# Tuning an antibody Fv against a recombinase catalytic domain

The starting design is a 230-residue antibody Fv that sits against a resolvase/invertase-type recombinase catalytic domain-containing protein from Bacillota, with CDR-H2 supplying much of the contact.

Target sequence: MEKYGYIRVSTKDQNPERQSAAFEKYGIRSENVYLDKASGKNFERPAYQKMLKMVKKGDVITIKSIDRLGRNYGEILDQWRFITKDLSAGIEVLDIIILFI

Starting design: VH: EVKLVESGGGLVQPGGSLTLSCATSGFTFSDYNMYWVRQTPEKRLEWVAYIADDEFFEYYSDAVKGRFTISRDNAKNTLFLQMSRLKSEDTAVYYCARILTGNKDYWGQGTSVTVSS VL: DVVMTQTPLSLPVSLGDQASISCRSSQSLVDSNGINSLHWYLQKPGQSPKLLIYKASNRASGVPDRFSGSGSGTDFTLKISRVEAEDLGVYFCSQDGLGIEMTFGGGTKLEIK

Predicted starting complex, target first:
Amino acid sequence: MEKYGYIRVSTKDQNPERQSAAFEKYGIRSENVYLDKASGKNFERPAYQKMLKMVKKGDVITIKSIDRLGRNYGEILDQWRFITKDLSAGIEVLDIIILFI
Amino acid sequence: EVKLVESGGGLVQPGGSLTLSCATSGFTFSDYNMYWVRQTPEKRLEWVAYIADDEFFEYYSDAVKGRFTISRDNAKNTLFLQMSRLKSEDTAVYYCARILTGNKDYWGQGTSVTVSS
Amino acid sequence: DVVMTQTPLSLPVSLGDQASISCRSSQSLVDSNGINSLHWYLQKPGQSPKLLIYKASNRASGVPDRFSGSGSGTDFTLKISRVEAEDLGVYFCSQDGLGIEMTFGGGTKLEIK
Repeated sequence: MEKYGYIRVSTKDQNPERQSAAFEKYGIRSENVYLDKASGKNFERPAYQKMLKMVKKGDVITIKSIDRLGRNYGEILDQWRFITKDLSAGIEVLDIIILFI
Repeated sequence: EVKLVESGGGLVQPGGSLTLSCATSGFTFSDYNMYWVRQTPEKRLEWVAYIADDEFFEYYSDAVKGRFTISRDNAKNTLFLQMSRLKSEDTAVYYCARILTGNKDYWGQGTSVTVSS
Repeated sequence: DVVMTQTPLSLPVSLGDQASISCRSSQSLVDSNGINSLHWYLQKPGQSPKLLIYKASNRASGVPDRFSGSGSGTDFTLKISRVEAEDLGVYFCSQDGLGIEMTFGGGTKLEIK
């Protein structure tokens, strides 16, 4: 079982190191962390797609918030189904799971 | 100390518009997803809107979809709610909130919006 | 749509009494990891809501141990073992599913009889 981390931040106003530190504290190796910098006009997710190609049955993808899976609720549900049903992998959402910071 | 301070409420006629602001301090605003929650005169709590910390996802209750817009300025540590086509049912105290599924929920004091002819 | 039903709507008590408040959801709130996305808030007079219990049974920071939450799935209970004057106000249960949208119960007013 491998654990992956996915980070999405804006290109302008965010520092991904805080999310990376949270994943590291959660026990995800840095080589398994995938990062996309996105804008409102360009929502291509090359790192997300690379991560999905590495994910195998029984692996777990960790994200900060469920909204990292898409730009709208339909995409979130579609990606949730794809990861859990087609890839047979787990999803862990830090905002839901980590109780104390 | 975490602080959330709402402003911009007032009395408005049906069909009118208002913009609410929430000034935040005491935490790294750009790391947190943010909420607007309102409390009706009957004291019912209703979720209004959500915005992701990175601004790329917004979601609205059915009651306000198409009429309200949540936004944020991470450089100024400020959350916004643009309200249009206001109805009497929108009369409430509006709270800015940092809600996390741990014991670190913070709510502002609220700003009052009254929609009345 | 998740509907949250609280009972009673009003709960008059004497100081020192035990109080019990019920919250029922129209859908199960437990996930595959056994985590219930059910929370309790207290709104004291003139104040905003404050988190009291999270994930059904965990007390928020600074909440006295006379408060306890229990239940799983669709039926949840908040108990106060000995009501004090500072406990008076309106109690709300809430659910937040995947962490985006929220639904609140109708509230229970705890008041002195």

Numbering is sequential along each chain. Binder residues always carry VH or VL, so unprefixed residues are the target's. All structures and effects here are computed, and none has been confirmed by experiment.

VH D31, VH D53 and VH D54 form salt bridges with the target's basic R18, K64, R68 and R8. Nearby, VH F56 and VH F57 rest against patches around F43 and Y73, respectively. CDR-H3 meets D95, while VL reaches I66, Y73 and the hydrophobic C-terminal stretch.

## Round 1: VH F56D and VL E101K

According to the prediction, VH F56D with VL E101K makes the binder far worse at holding the target. VH F56 lies against S10, A38, S39 and F43, whereas VL E101 only grazes Y73. The variant has no reliable pose. Replacing a packed ring with a charge is plausibly costly, but the two mutations aren't separated.

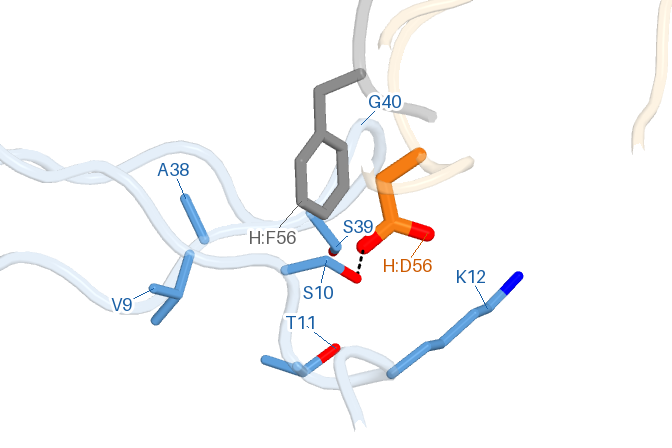
VH F56D, with the old side chain gray, the new one orange, and target residues including S10, A38 and S39 blue. Only one of the repeated predictions is pictured each time, with dashes for its possible hydrogen bonds; some don't hold up in repeat predictions, and the text doesn't count them.

## Round 2: VH S30N and VL L98Y

Carrying VH S30N and VL L98Y, the binder is severely impaired in predicted binding relative to the baseline, still the starting design. VH S30 has no stable contact, and VL L98 rests on I66. Tyrosine may be too bulky there, though the variant's placement is too uncertain to tell.

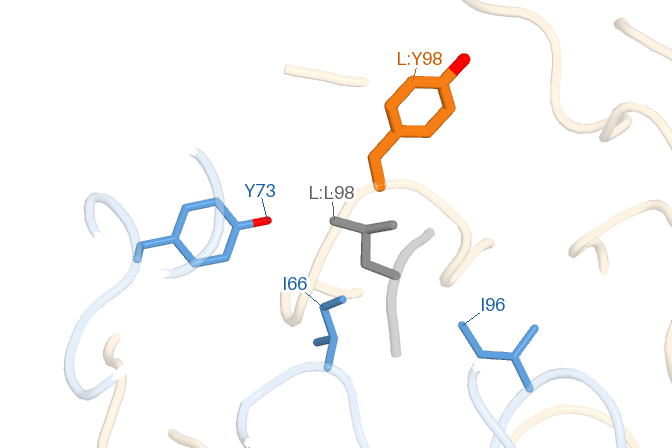
VL L98Y laid onto the earlier pose, beside target I66, Y73 and I96.

## Round 3: VH F57W and VL E101T

When you put VH F57W and VL E101T into the binder, predicted affinity falls sharply. VH F57 fits among D67, R71, N72, Y73 and I76, where a larger indole might not. With no trustworthy pose, a cost from changing VL E101, at the edge of Y73, also remains possible.

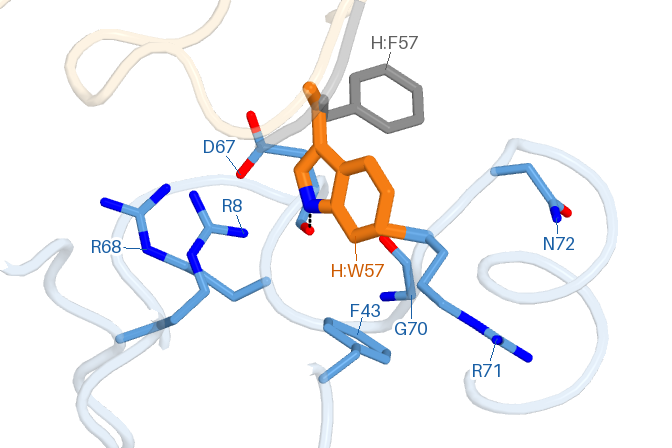
VH F57W among target residues including D67, R71 and N72.

## Round 4: VH D54L and VH Y59R

Carrying VH D54L and VH Y59R, the binder is expected to bind far worse than the baseline. Leucine cannot keep the aspartate's salt bridges to R8 and R68, and arginine replaces a ring packed against Y73. Either loss could explain why no convincing pose emerges.

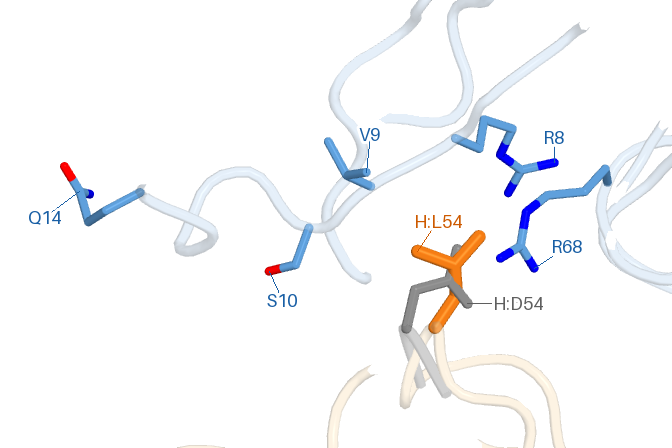
VH D54L near target R8, S10, Q14 and R68.

## Round 5: VH D53T and VL K55N

VH D53T with VL K55N makes the modelled binder much worse at holding the target. VH D53 pairs with K64 and R68, and VL K55 hydrogen-bonds to the I96 backbone. Threonine lacks the charge and asparagine may lack the reach, although the new contacts can't be established.

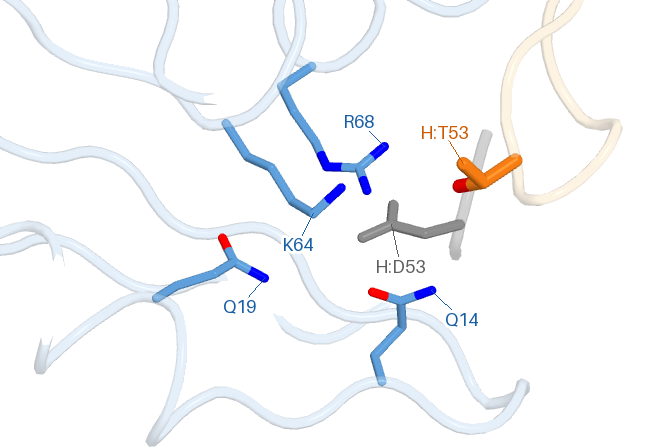
VH D53T near target Q14, Q19, K64 and R68.

## Round 6: VH Y50V and VL Y54L

With VH Y50V and VL Y54L, computed binding is heavily impaired. VH Y50 hydrogen-bonds to D67, and the framework residue VL Y54 leans on L99. The variant finds no dependable placement, perhaps because it gives up both a bonding hydroxyl and aromatic packing.

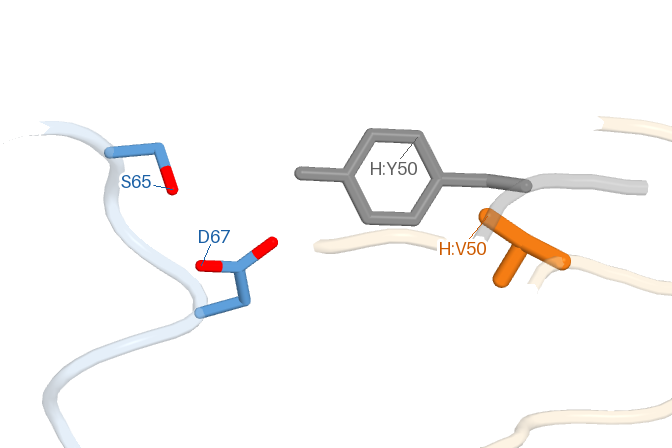
VH Y50V beside target S65 and D67.

## Round 7: VH G102Y

When you put in VH G102Y, predicted affinity roughly holds. Glycine only brushes L99, while tyrosine packs against D95 and L99 and forms a backbone-to-backbone hydrogen bond with D95. Packing on D95 also shifts from VH L100 to VH T101. These contacts bring no clear net gain, and the starting design stays the baseline.

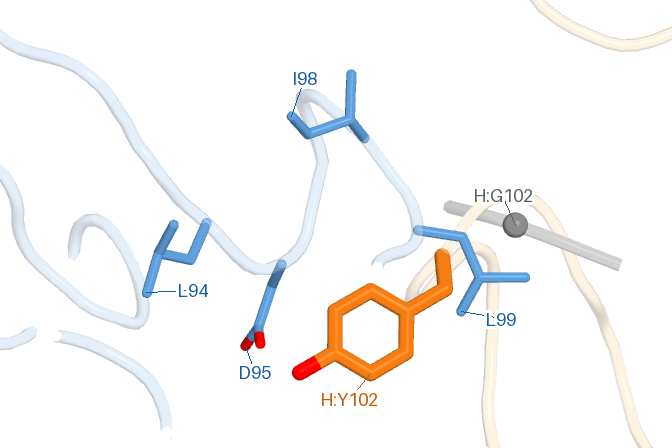
VH G102Y beside target L94, D95, I98 and L99.

## Round 8: VH Y50L and VH F56I

Carrying VH Y50L and VH F56I, the binder is predicted to bind far worse than the baseline. Leucine cannot supply the hydrogen bond to D67, and isoleucine replaces the ring against F43. No pose is reliable, but round 6 also removes VH Y50, making that loss a suspect.

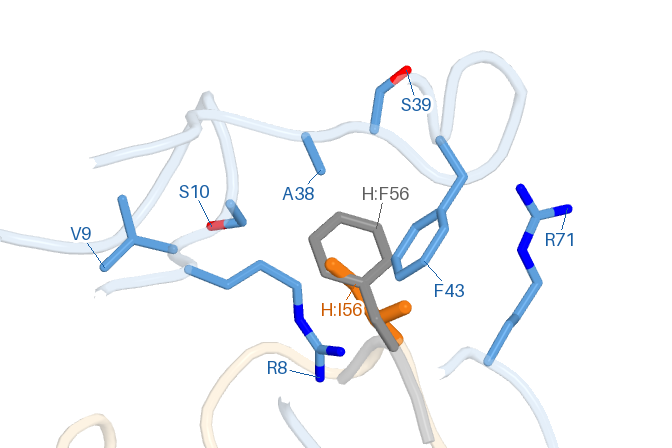
VH F56I laid onto the earlier pose, near target S10, A38, S39 and F43.

## Round 9: VL N33R and VL G97P

According to the prediction, VL N33R with VL G97P makes the binder better at holding the target, and both enter the baseline. VL N33 has no lasting contact, whereas arginine just reaches E92 and I97. Proline, like glycine, skims I96. VH D53 also ends up near the like-charged D67. These contacts explain little; attraction to E92 or a stiffer CDR-L3 might contribute.

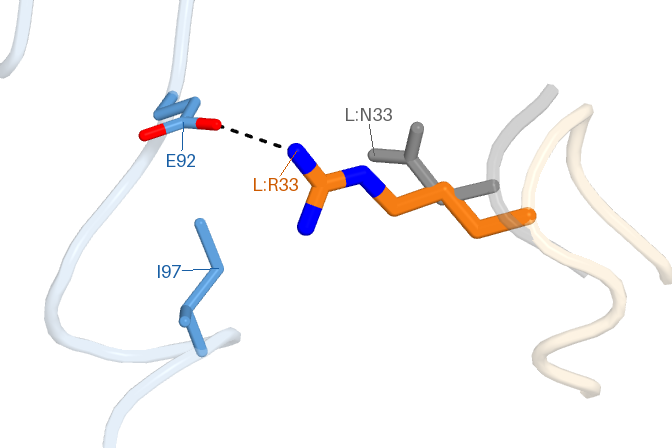
VL N33R with target E92 and I97.

## Round 10: VH F56I and VL L98I

Carrying VH F56I and VL L98I, the binder is essentially unchanged in predicted binding, so neither is kept. VH I56 retains A38, S39 and F43, trading S10 for R8 and R71. VL I98 packs against Y73, as leucine does in this baseline. VH position 56 apparently needs no ring, which further implicates VH Y50L in round 8.

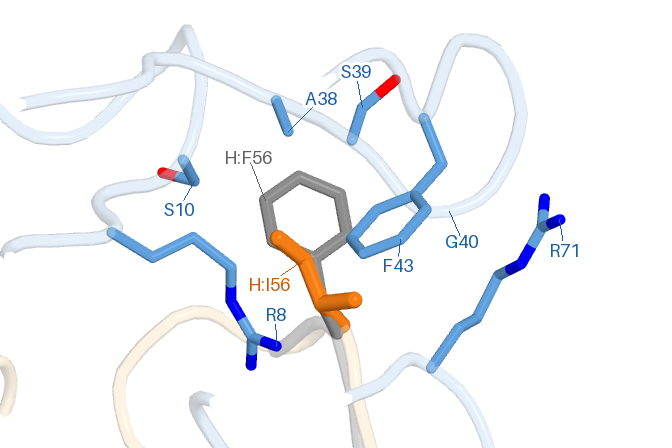
VH F56I among target R8, A38, S39, F43 and R71.

## Round 11: VH L100N

When you put in VH L100N, computed affinity stays about level, and the baseline stands. Leucine packs against D95, while asparagine hardly meets it, suggesting that this contact contributes little.

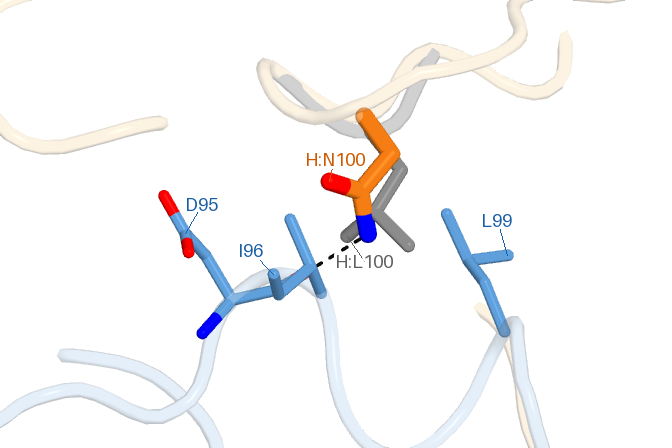
VH L100N near target D95, I96 and L99.

## Round 12: VH G102Y

Carrying VH G102Y, the binder is predicted to bind better than the baseline, and the mutation is kept. Glycine has no steady contact here. Tyrosine again gives packing and a backbone hydrogen bond with D95, while VH L100 loses its packing and VH D53 settles against K64. Only the two VL mutations distinguish this from round 7, so the benefit appears to depend on background.

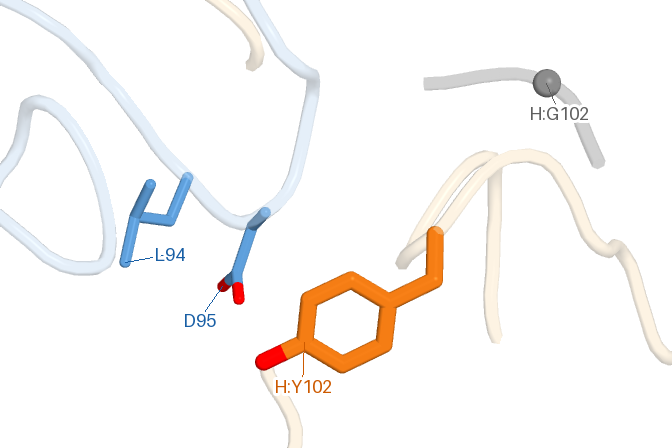
VH G102Y beside target L94 and D95, with the old binder laid onto the new pose.

## Round 13: VH D53P and VL R33G

VH D53P with VL R33G makes the binder far worse at holding the target in the prediction. Proline forfeits the salt bridges to K64 and R68, and VH N33 loses its hydrogen bond to D95. VL R33 by now pairs with E92 and packs against L99, whereas glycine only skirts L99 and I101. Losing charge pairs on both chains probably outweighs the new packing by VH Y50 and VH F56.

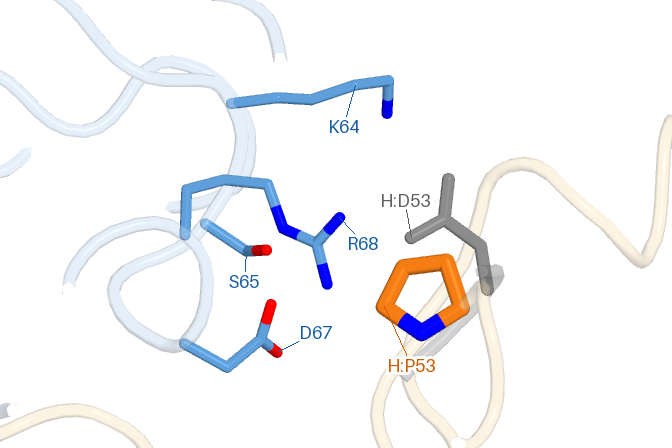
VH D53P near target K64, S65, D67 and R68.

## Round 14: VL S37N

With VL S37N, predicted binding is impaired relative to the baseline. Serine lightly touches I98, and asparagine makes no consistent contact. So small a change doesn't readily explain the drop.

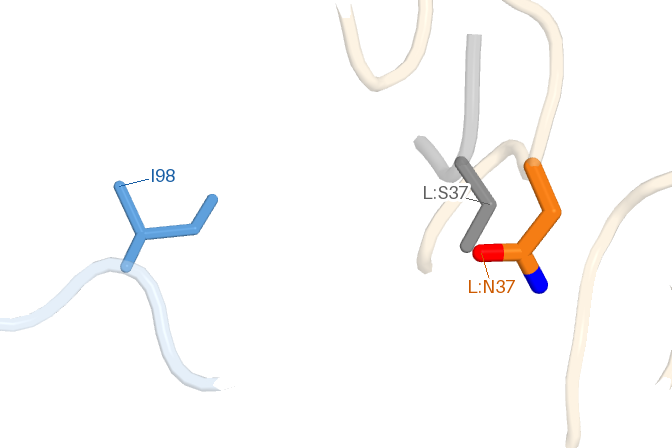
VL S37N beside target I98.

## Round 15: VH D54S and VL K55H

When you put in VH D54S and VL K55H, modelled affinity falls steeply. Serine gives up the R8 and R68 salt bridges for glancing contact with S10 and Q14, and histidine loses the hydrogen bond to the I96 backbone. Packing by VH F56, VH F57 and VH T101 also thins, although VH N103 gains I98. The lost polar anchors may help seat the wider interface.

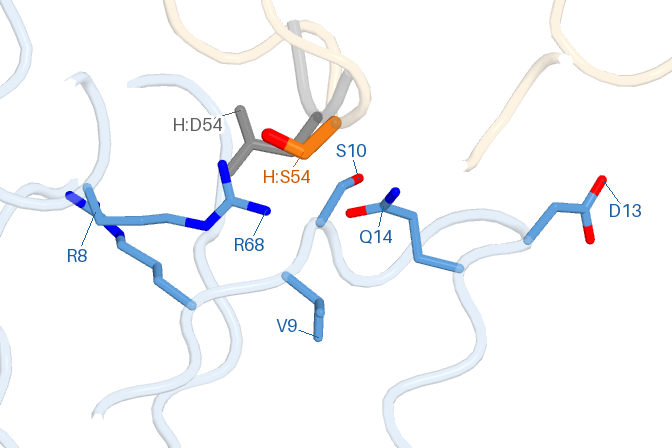
VH D54S near target R8, S10, Q14 and R68.

## Round 16: VH F56L and VL D31N

Carrying VH F56L and VL D31N, the binder is expected to bind better than the round 12 baseline, and both are kept. Leucine retains A38 and S39 and exchanges S10 for R8 and F43. VL D31 only brushes I98 and L99, while asparagine hydrogen-bonds to the L99 backbone. A neutral amide plausibly suits this hydrophobic strand better than a carboxylate. VL R33 gains packing on I101, and VL L98 loses it on Y73. Neither mutation can be credited alone.

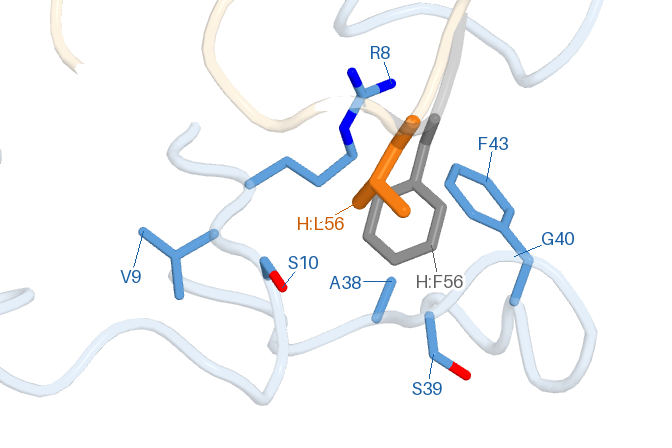
VH F56L among target R8, A38, S39 and F43.

## What this target wants

The best design carries VH F56L, VH G102Y, VL D31N, VL N33R and VL G97P. It has a confidently modelled interface and is predicted to bind far better than the start.

Final design: VH: EVKLVESGGGLVQPGGSLTLSCATSGFTFSDYNMYWVRQTPEKRLEWVAYIADDELFEYYSDAVKGRFTISRDNAKNTLFLQMSRLKSEDTAVYYCARILTYNKDYWGQGTSVTVSS VL: DVVMTQTPLSLPVSLGDQASISCRSSQSLVNSRGINSLHWYLQKPGQSPKLLIYKASNRASGVPDRFSGSGSGTDFTLKISRVEAEDLGVYFCSQDPLGIEMTFGGGTKLEIK

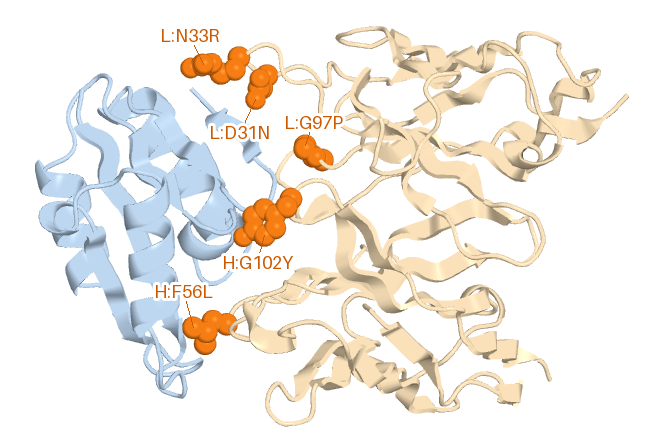
The final complex, with the target pale blue, the binder pale orange, and side chains that differ from the start as orange spheres.

The predictions favor an acidic CDR-H2, with VH D53 and VH D54 facing K64, R68 and R8. Around them, they favor keeping VH Y50 to bond with D67, VH F57 against the Y73 patch, and a hydrophobic side chain at VH position 56, where aliphatic will do.

Along the target's C-terminal stretch, they favor backbone hydrogen bonds from VH Y102, VL K55 and VL N31, alongside VL R33 and VL P97. VH L100 appears replaceable.

The changes to avoid are removing the CDR-H2 aspartates or VH Y50, replacing VL K55, putting an acid at VH position 56, and enlarging VH F57, VL L98 or VL S37. Of these warnings, only VL S37N is tested alone, and the rest are inferred from pairs.